Mutating a nanobody against holo-[acyl-carrier-protein] synthase

The target is holo-[acyl-carrier-protein] synthase from Bacillales, the enzyme that attaches a phosphopantetheine arm to acyl carrier protein. The site is a patch of helices and connecting loops in the N-terminal part of its chain.

Target sequence: MIYGIGTDLVELKRFQSIDLQRFALRICTKEEIERLPHHPTRFLESLAGRFAAKEAFSKACGTGIGAKLGWLDIEILPNQDGKPVLQIAKQAKMRLFPGKEVHAHVSITHTESYAMAMVVLEEIHNHS

Starting binder, a 112-residue nanobody: EVQLVESGGGLVQAGGSLRLSCVASGITVKTNFLAWYRQPPGNERDWVATIWLDLTHYADSVKGRFTVSRDNAKNTLYLQMNSLEPEDTATYYCWDLRHKIWGQGTLVTVSS

A model of the two together, with the target as the first chain:
């Protein structure tokens, strides 16, 4: 059953004027930092996509980033095929979905000018 | 004012080694995202290596031969180049992501 849906679209130009190093440390876990691309152009694109994905997740939850959900509660790492996989910190999961089993699915895409992400929250009713 | 000054270039025979230095002012090499680029004669600048938060990465063409490092006390970025080949002939630049600032470059010539 679909529990929630969220999308976010951001302009890459927005990220060209900020302190990308400080921004990365604010929104990324240590494990995410270690997996960021090393080519400078790819670094900006990856951060914009990750920001969009975390925003999309917060919209799917209906909370936004705030008291119930912080940036570092959301971790997005590639699987062995390079597909982004979204994980939620245990404490945040308990605050957001008490008594429910919810799985998040994420997709991220870029153009030369934009990054976009979509998150679908799936509630699992595995009681047959 | 942010400044990057490269040095250590010169003429070296194939198979030799050089260490390039990039002295920074107005920023700190300890925390800044810094890169080495090179521009072969008549060509565009190519990315060589990056260092940030002790994470390092290299272009495939230099991996295993070049090592980037820093000395925080001297606020200096280094590029150790080993097993040099004539194809490594270029002007080498250091670059700072935050300010998008280039150094003046240092020429490396690798003779056969």
């Amino acid at each position: 059953m679909i529990y929630g849906i969220g999308t976010d679209l951001v302009e890459l130009k927005r990220f060209q004027s900020i302190d990308l190093q400080r921004f990365a440390l604010r929104i990324c876990t240590k494990e995410e930092i270690e997996r960021l691309p090393h080519h400078p152009t790819r670094f900006l694109e990856s951060l914009a996509g990750r920001f969009a994905a975390k925003e999309a997740f917060s919209k799917a939850c209906g909370t936004g980033i705030g008291a119930k959900l912080g940036w570092l509660d959301i971790e997005i790492l590639p699987n062995q095929d390079g597909k982004p996989v979204l994980q939620i910190a245990k404490q945040a999961k308990m605050r957001l979905f008490p008594g429910k089993e919810v799985h998040a699915h994420v997709s991220i895409t870029h153009t030369e000018s934009y990054a976009m992400a979509m998150v679908v929250l799936e509630e699992i009713h595995n009681h047959s | 004012e942010v400044q990057l000054v490269e040095s250590g270039g010169g003429l070296v025979q194939a198979g030799g080694s050089l260490r390039l230095s990039c002295v920074a002012s107005g920023i700190t090499v300890k925390t800044n995202f810094l890169a080495w680029y090179r521009q072969p004669p008549g060509n565009e600048r190519d990315w060589v290596a990056t260092i940030w938060l002790d994470l390092t990465h290299y272009a495939d063409s230099v991996k295993g031969r070049f090592t980037v490092s820093r000395d925080n006390a001297k606020n200096t970025l280094y590029l150790q180049m080993n097993s040099l080949e004539p194809e490594d002939t270029a002007t080498y630049y250091c670059w700072d992501l935050r300010h998008k600032i280039w150094g003046q470059g240092t020429l490396v010539t690798v003779s056969s």

All structures and binding changes here are computed, not measured. Residues are numbered sequentially along each chain, without an antibody numbering scheme.

The starting binder, our first working design, uses all three binding loops, or CDRs. In CDR1, F33 rests against target Q21, P40 and F43. In CDR2, W52 lies across target Q21, L25, I33 and F43. In CDR3, W95 meets target P40, L97 meets target F43, and R98 forms a salt bridge with target D19.

Trial 1, W95T: predicted to be a far worse binder. A small threonine replaces the broad ring resting on target P40, and no reliable binding pose emerges. In this background, the complex may depend on that nonpolar contact.

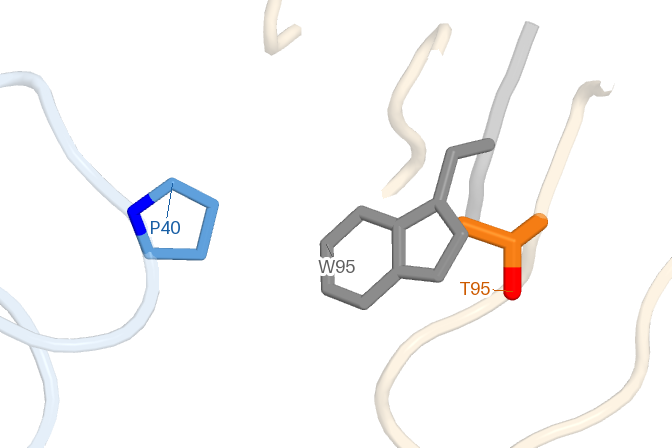
Binder mutation W95T beside target P40, with the old side chain gray, the new one orange and the target blue. Throughout, dashed lines are the polar contacts of just the one model drawn; a bond that most other predictions lack is treated as absent in the text.

In trial 2, introducing W52M/H57Q/W95T greatly lowers predicted affinity. Both tryptophans are replaced, along with binder H57, which lies against target H38, and the binder cannot be placed with confidence. Since W95T alone does comparable harm, we learn little about the other two mutations.

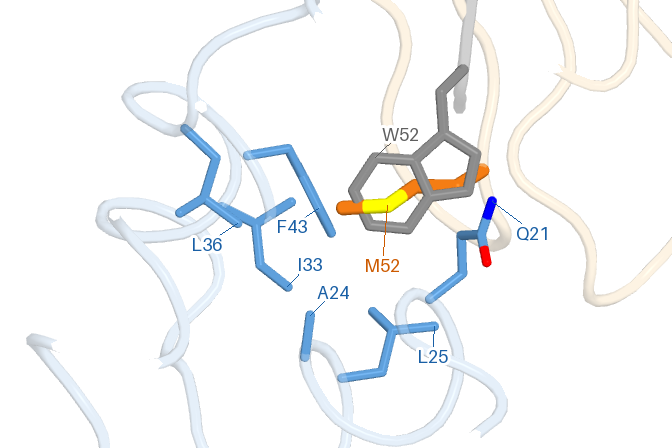
Binder mutation W52M among target Q21, L25, I33 and F43.

Were the binder to take on T31V/F33N/T56A, as in trial 3, the result would be a large loss of predicted binding. Binder T31 only grazes target Q21, and binder T56 has no steady contact. Suspicion therefore falls on F33N, which puts a polar amide where a ring met target P40 and F43, though no dependable pose confirms this.

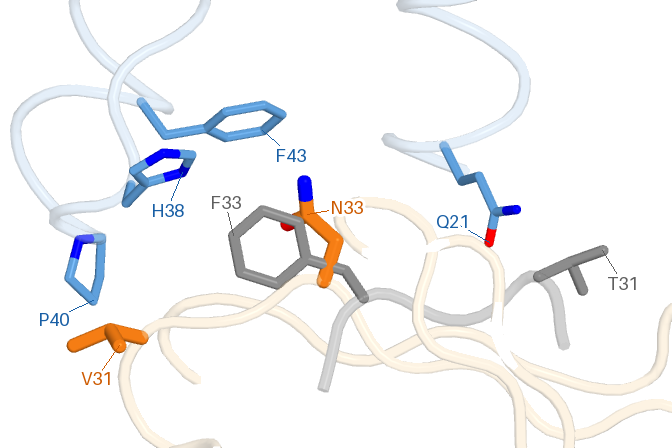
Binder mutations F33N/T31V near target Q21, H38, P40 and F43.

Trial 4, N32I/W52Y/L53I: a much weaker binder, by prediction. Binder N32 and L53 sit at the fringe of the interface, whereas tyrosine at 52 would bring a different ring and a hydroxyl toward nonpolar target L25, I33 and F43. That mismatch is plausible, but the pose is uncertain and the mutations are not separated.

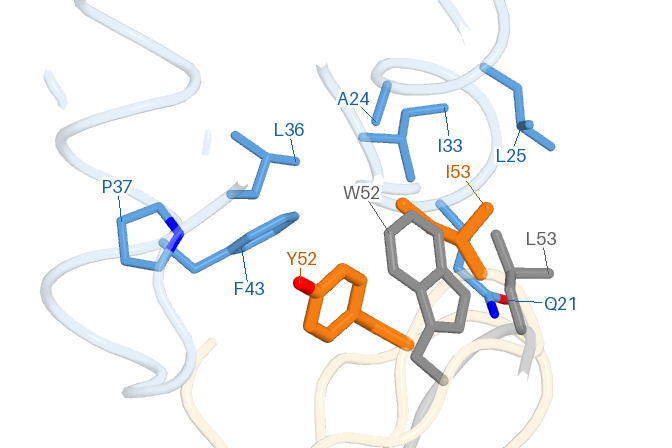
Binder mutations W52Y/L53I near target Q21, L25, I33 and F43.

In trial 5, introducing N32F/F33L/L97P sharply lowers computed affinity and leaves no convincing pose. Binder F33 and L97 both lean on target F43, so its neighbors change together. Proline also restricts the backbone and might reshape CDR3. The starting binder remains the working design.

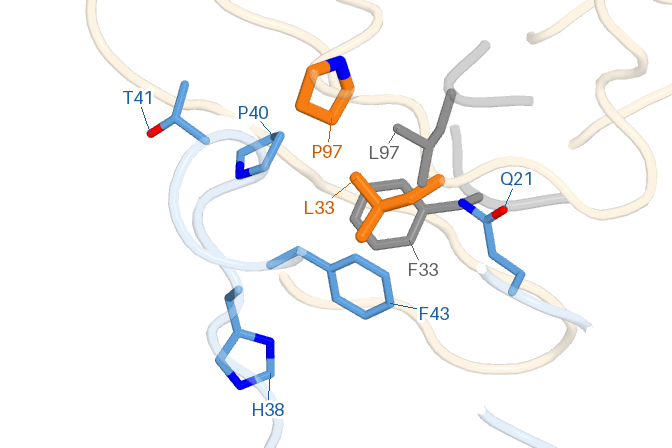
Binder mutations F33L/L97P near target Q21, P40 and F43.

Were the binder to take on W95T/R98Q/K100R, as in trial 6, predicted binding would improve. The pose shifts. Binder Q98 gives up the salt bridge to target D19, instead hydrogen bonding to the backbone of target F15 and I18 and touching L20. A glutamine amide suits exposed backbone because it can both donate and accept hydrogen bonds. Binder position 100, formerly brushing target Q16, now lies along target P40, T41 and L44, while binder T95 still meets P40.

Elsewhere, binder Y37 gains a hydrogen bond to the target H39 backbone, and binder F33 reaches target L20 but loses its backbone bond to Q21. W95T is harmful alone, so one or both of its companions evidently compensate. All three mutations enter the working design.

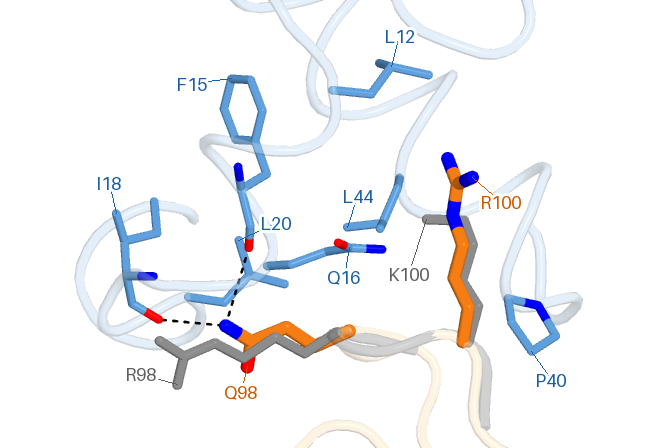
Binder mutations R98Q/K100R near target F15, I18, L20, P40 and L44, with the old binder laid onto the new pose.

Trial 7, L53R: expected to be a far poorer binder. In the shifted pose, binder L53 nestles against target Q21, L25 and I33. A long, charged arginine probably suits this largely greasy surface badly, and no trustworthy pose results.

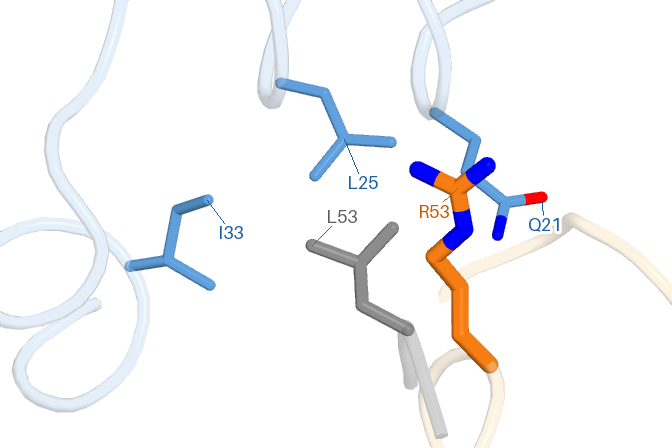
Binder mutation L53R near target Q21, L25 and I33, with the variant laid onto the earlier pose.

In trial 8, introducing T31Y/T50S/L97I steeply lowers modelled affinity, leaving the pose unresolved. In the working design, T50 hydrogen bonds to target H38, and L97 fits against target H38, H39, P40 and F43. Isoleucine branches closer to the backbone and may spoil that fit, although either other mutation could contribute.

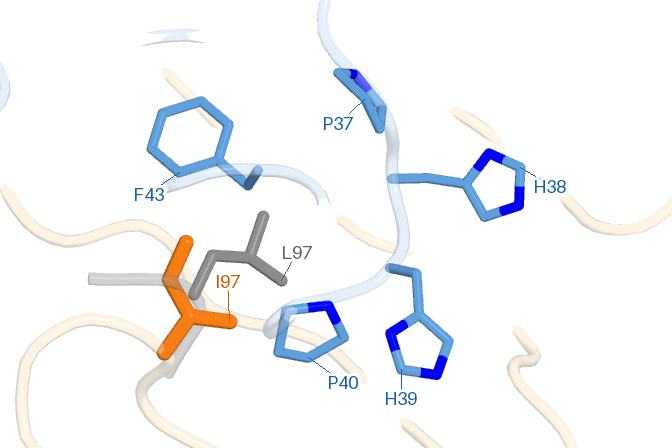
Binder mutation L97I beside target H38, H39, P40 and F43.

Were the binder to take on F33R/D96N/R100F, as in trial 9, much of its predicted binding would be lost. No clear pose survives. F33R would bring a charge beside target L20 and F43, a likely cost, but the mutations at binder 96 and 100, both near target P40, cannot be cleared of blame.

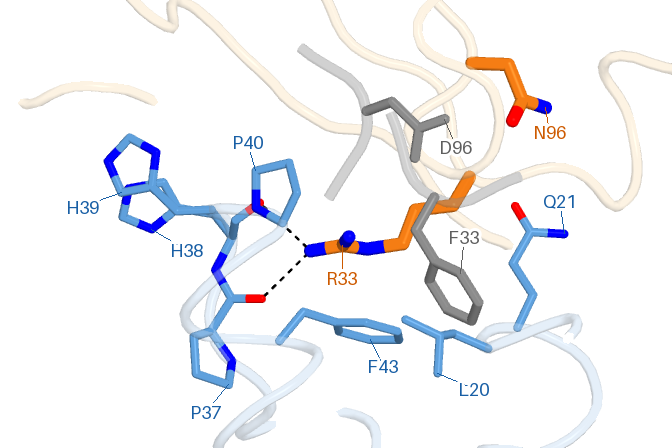
Binder mutations F33R/D96N near target L20, Q21, P40 and F43.

Trial 10, T31H/L55Y/L97F: computed to be a much worse binder, with no settled pose. Binder T31 and L55 only skim the target, whereas L97 is closely engaged around target P40 and F43. A phenyl ring may be too bulky there, though this trial does not isolate it.

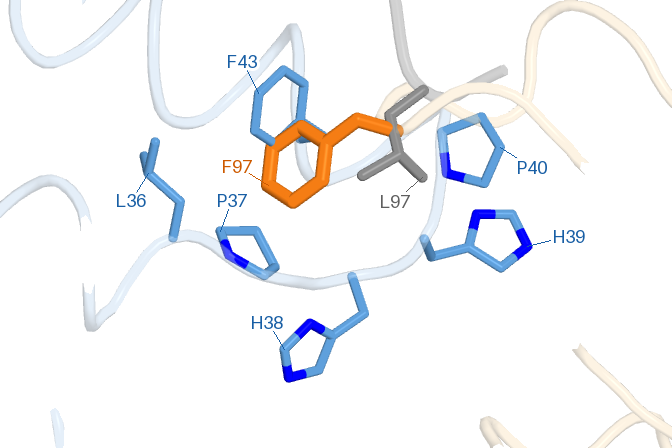
Binder mutation L97F near target H38, H39, P40 and F43, with the variant laid onto the earlier pose.

In trial 11, introducing F33L alone greatly lowers predicted affinity, and the binder's placement becomes unreliable. Leucine is still hydrophobic, so that property is not enough here. It may fail to reproduce the flat ring's fit against target L20, Q21 and F43.

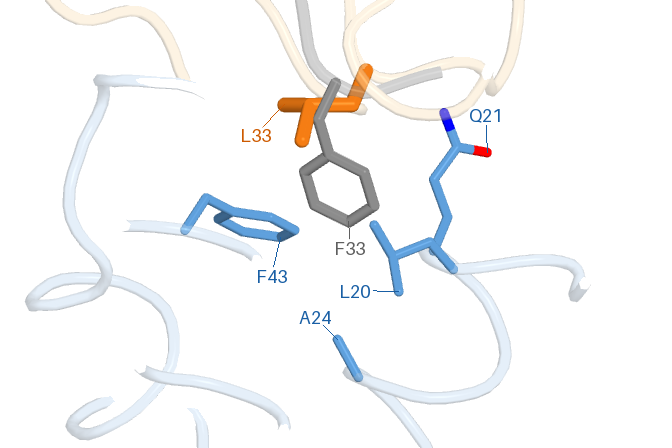
Binder mutation F33L beside target L20, Q21, A24 and F43.

Were the binder to take on T50S/W52L/T95R, as in trial 12, a large loss of binding would be expected. The original residues meet target H38, I33 and P40, respectively. Arginine could crowd that proline, but without a credible pose the cause stays open.

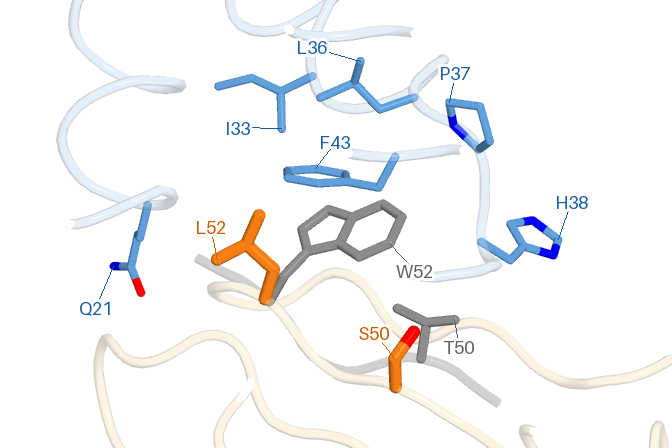
Binder mutations W52L/T50S near target I33, L36, H38 and F43.

Trial 13, F33I/L53G/R100K: predicted to be a roughly neutral change. The binder's new isoleucine keeps contact with target L20 and F43, its glycine loses target L25 and I33, and its lysine retains only target P40. New hydrogen bonds, from binder Y37 and Q98 to the backbone of target H38 and Q16 respectively, may offset the lost packing. A ring at binder 33 is thus dispensable in this combination, though the contacts do not explain why leucine fares so differently. These mutations are not carried forward.

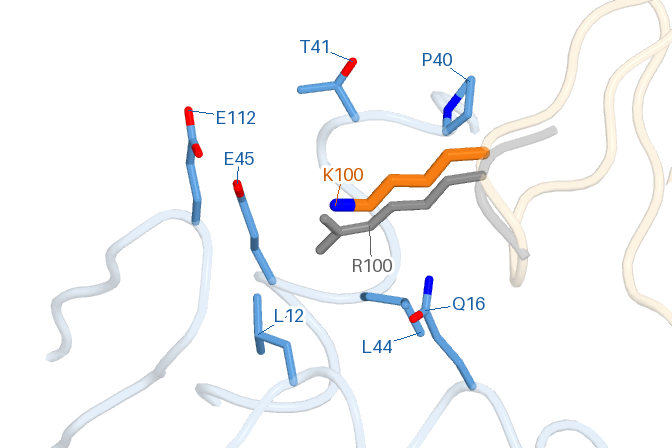
Binder mutation R100K near target P40, T41 and L44.

In trial 14, introducing T31L/H57Q/R100V raises predicted affinity. Where binder H57 made only glancing contact, Q57 hydrogen bonds to the target E34 backbone and rests against E34 and H38. Binder V100 meets target P40, T41 and L44 just as arginine did, suggesting that this patch needs no positive charge. Binder L31 has no lasting contact. The credit cannot be divided, and all three mutations join the working design.

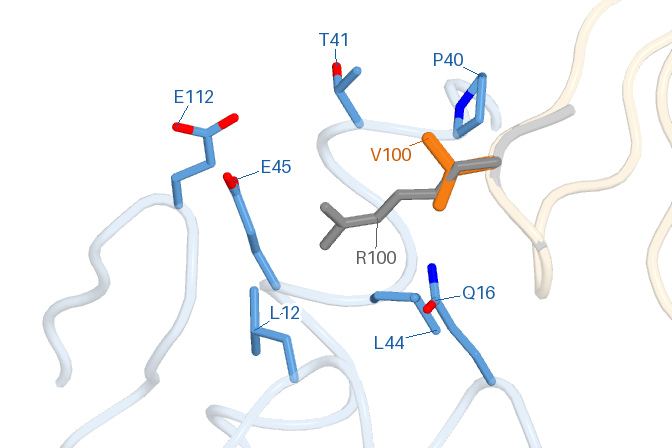
Binder mutation R100V near target P40, T41 and L44.

Were the binder to take on F33W/L53N/Q98V, as in trial 15, modelled binding would fall steeply. Binder W33 adds contact with target A24, but binder N53 loses target L25, and binder W52 loses target L36, H38 and F43. Binder V98 still touches the target, yet its side chain cannot make glutamine's hydrogen bonds to the backbone of target F15, Q16 and I18. These losses probably outweigh the added packing, and the working design stands.

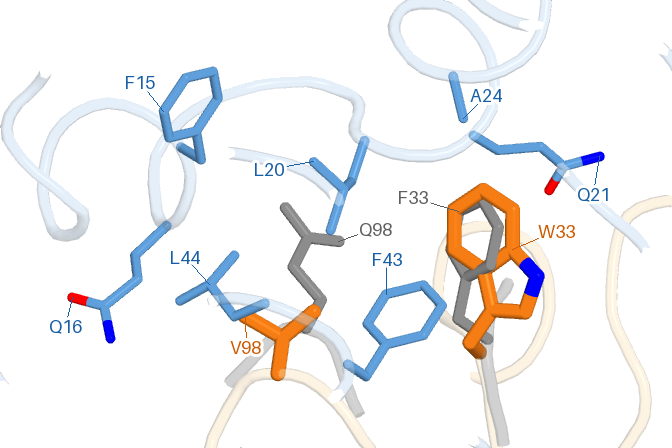
Binder mutations Q98V/F33W near target F15, Q16, L20, A24 and F43.

Trial 16, W52M: predicted to be a better binder. Methionine keeps tryptophan's contacts with target I33, L36 and F43 while dropping H38, and binder H99 gains contact with target Q16. A flexible nonpolar chain may settle into this patch more easily than a rigid ring. The mutation is kept, and its presence in trial 2 shows how little a failed combination says about each member.

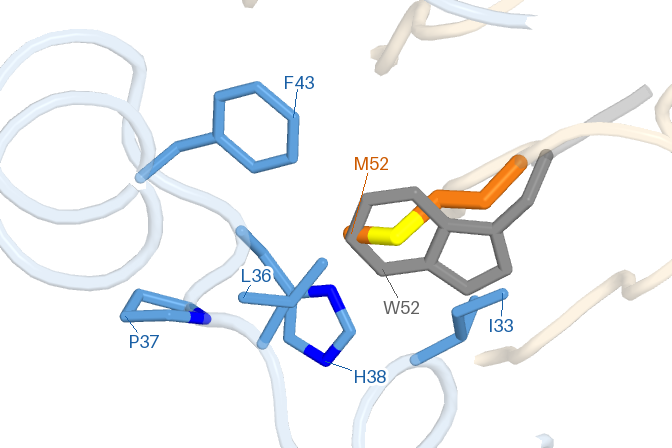
Binder mutation W52M beside target I33, L36, H38 and F43.

The best design overall carries T31L/W52M/H57Q/W95T/R98Q/K100V. It is predicted to bind far better than the start, with a confidently modelled interface.

Final sequence: EVQLVESGGGLVQAGGSLRLSCVASGITVKLNFLAWYRQPPGNERDWVATIMLDLTQYADSVKGRFTVSRDNAKNTLYLQMNSLEPEDTATYYCTDLQHVIWGQGTLVTVSS

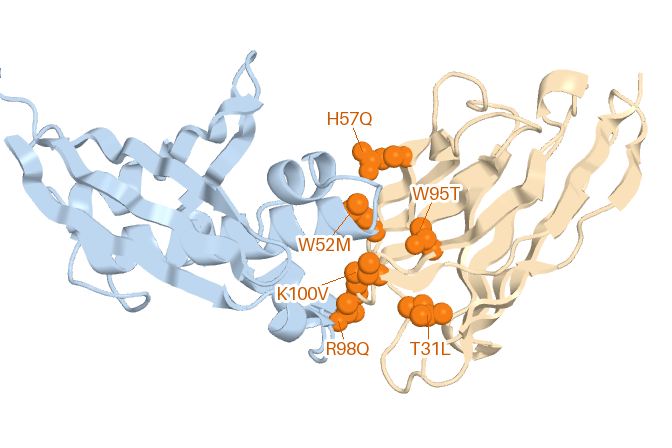
The final complex, with the target pale blue, the binder pale orange and side chains that differ from the start as orange spheres.

The predictions favor a well-fitted nonpolar core around target F43, supplied by binder F33, M52 and L97. Binder L53 extends it toward target L25, while the compact binder residues T95 and V100 cover target P40. Around this core, they favor neutral hydrogen-bonding side chains: binder Q98 for the target backbone at F15 and I18, binder Q57 for that at E34, and binder Y37 and T50 for the target loop around H38.

They argue against arginine at binder 53, leucine alone at 33, and W95T without the accompanying CDR3 mutations. Less certainly, because the evidence comes from combinations, they disfavor polar or charged residues at binder 33, replacing L97, and giving up the hydrogen bonds of Q98.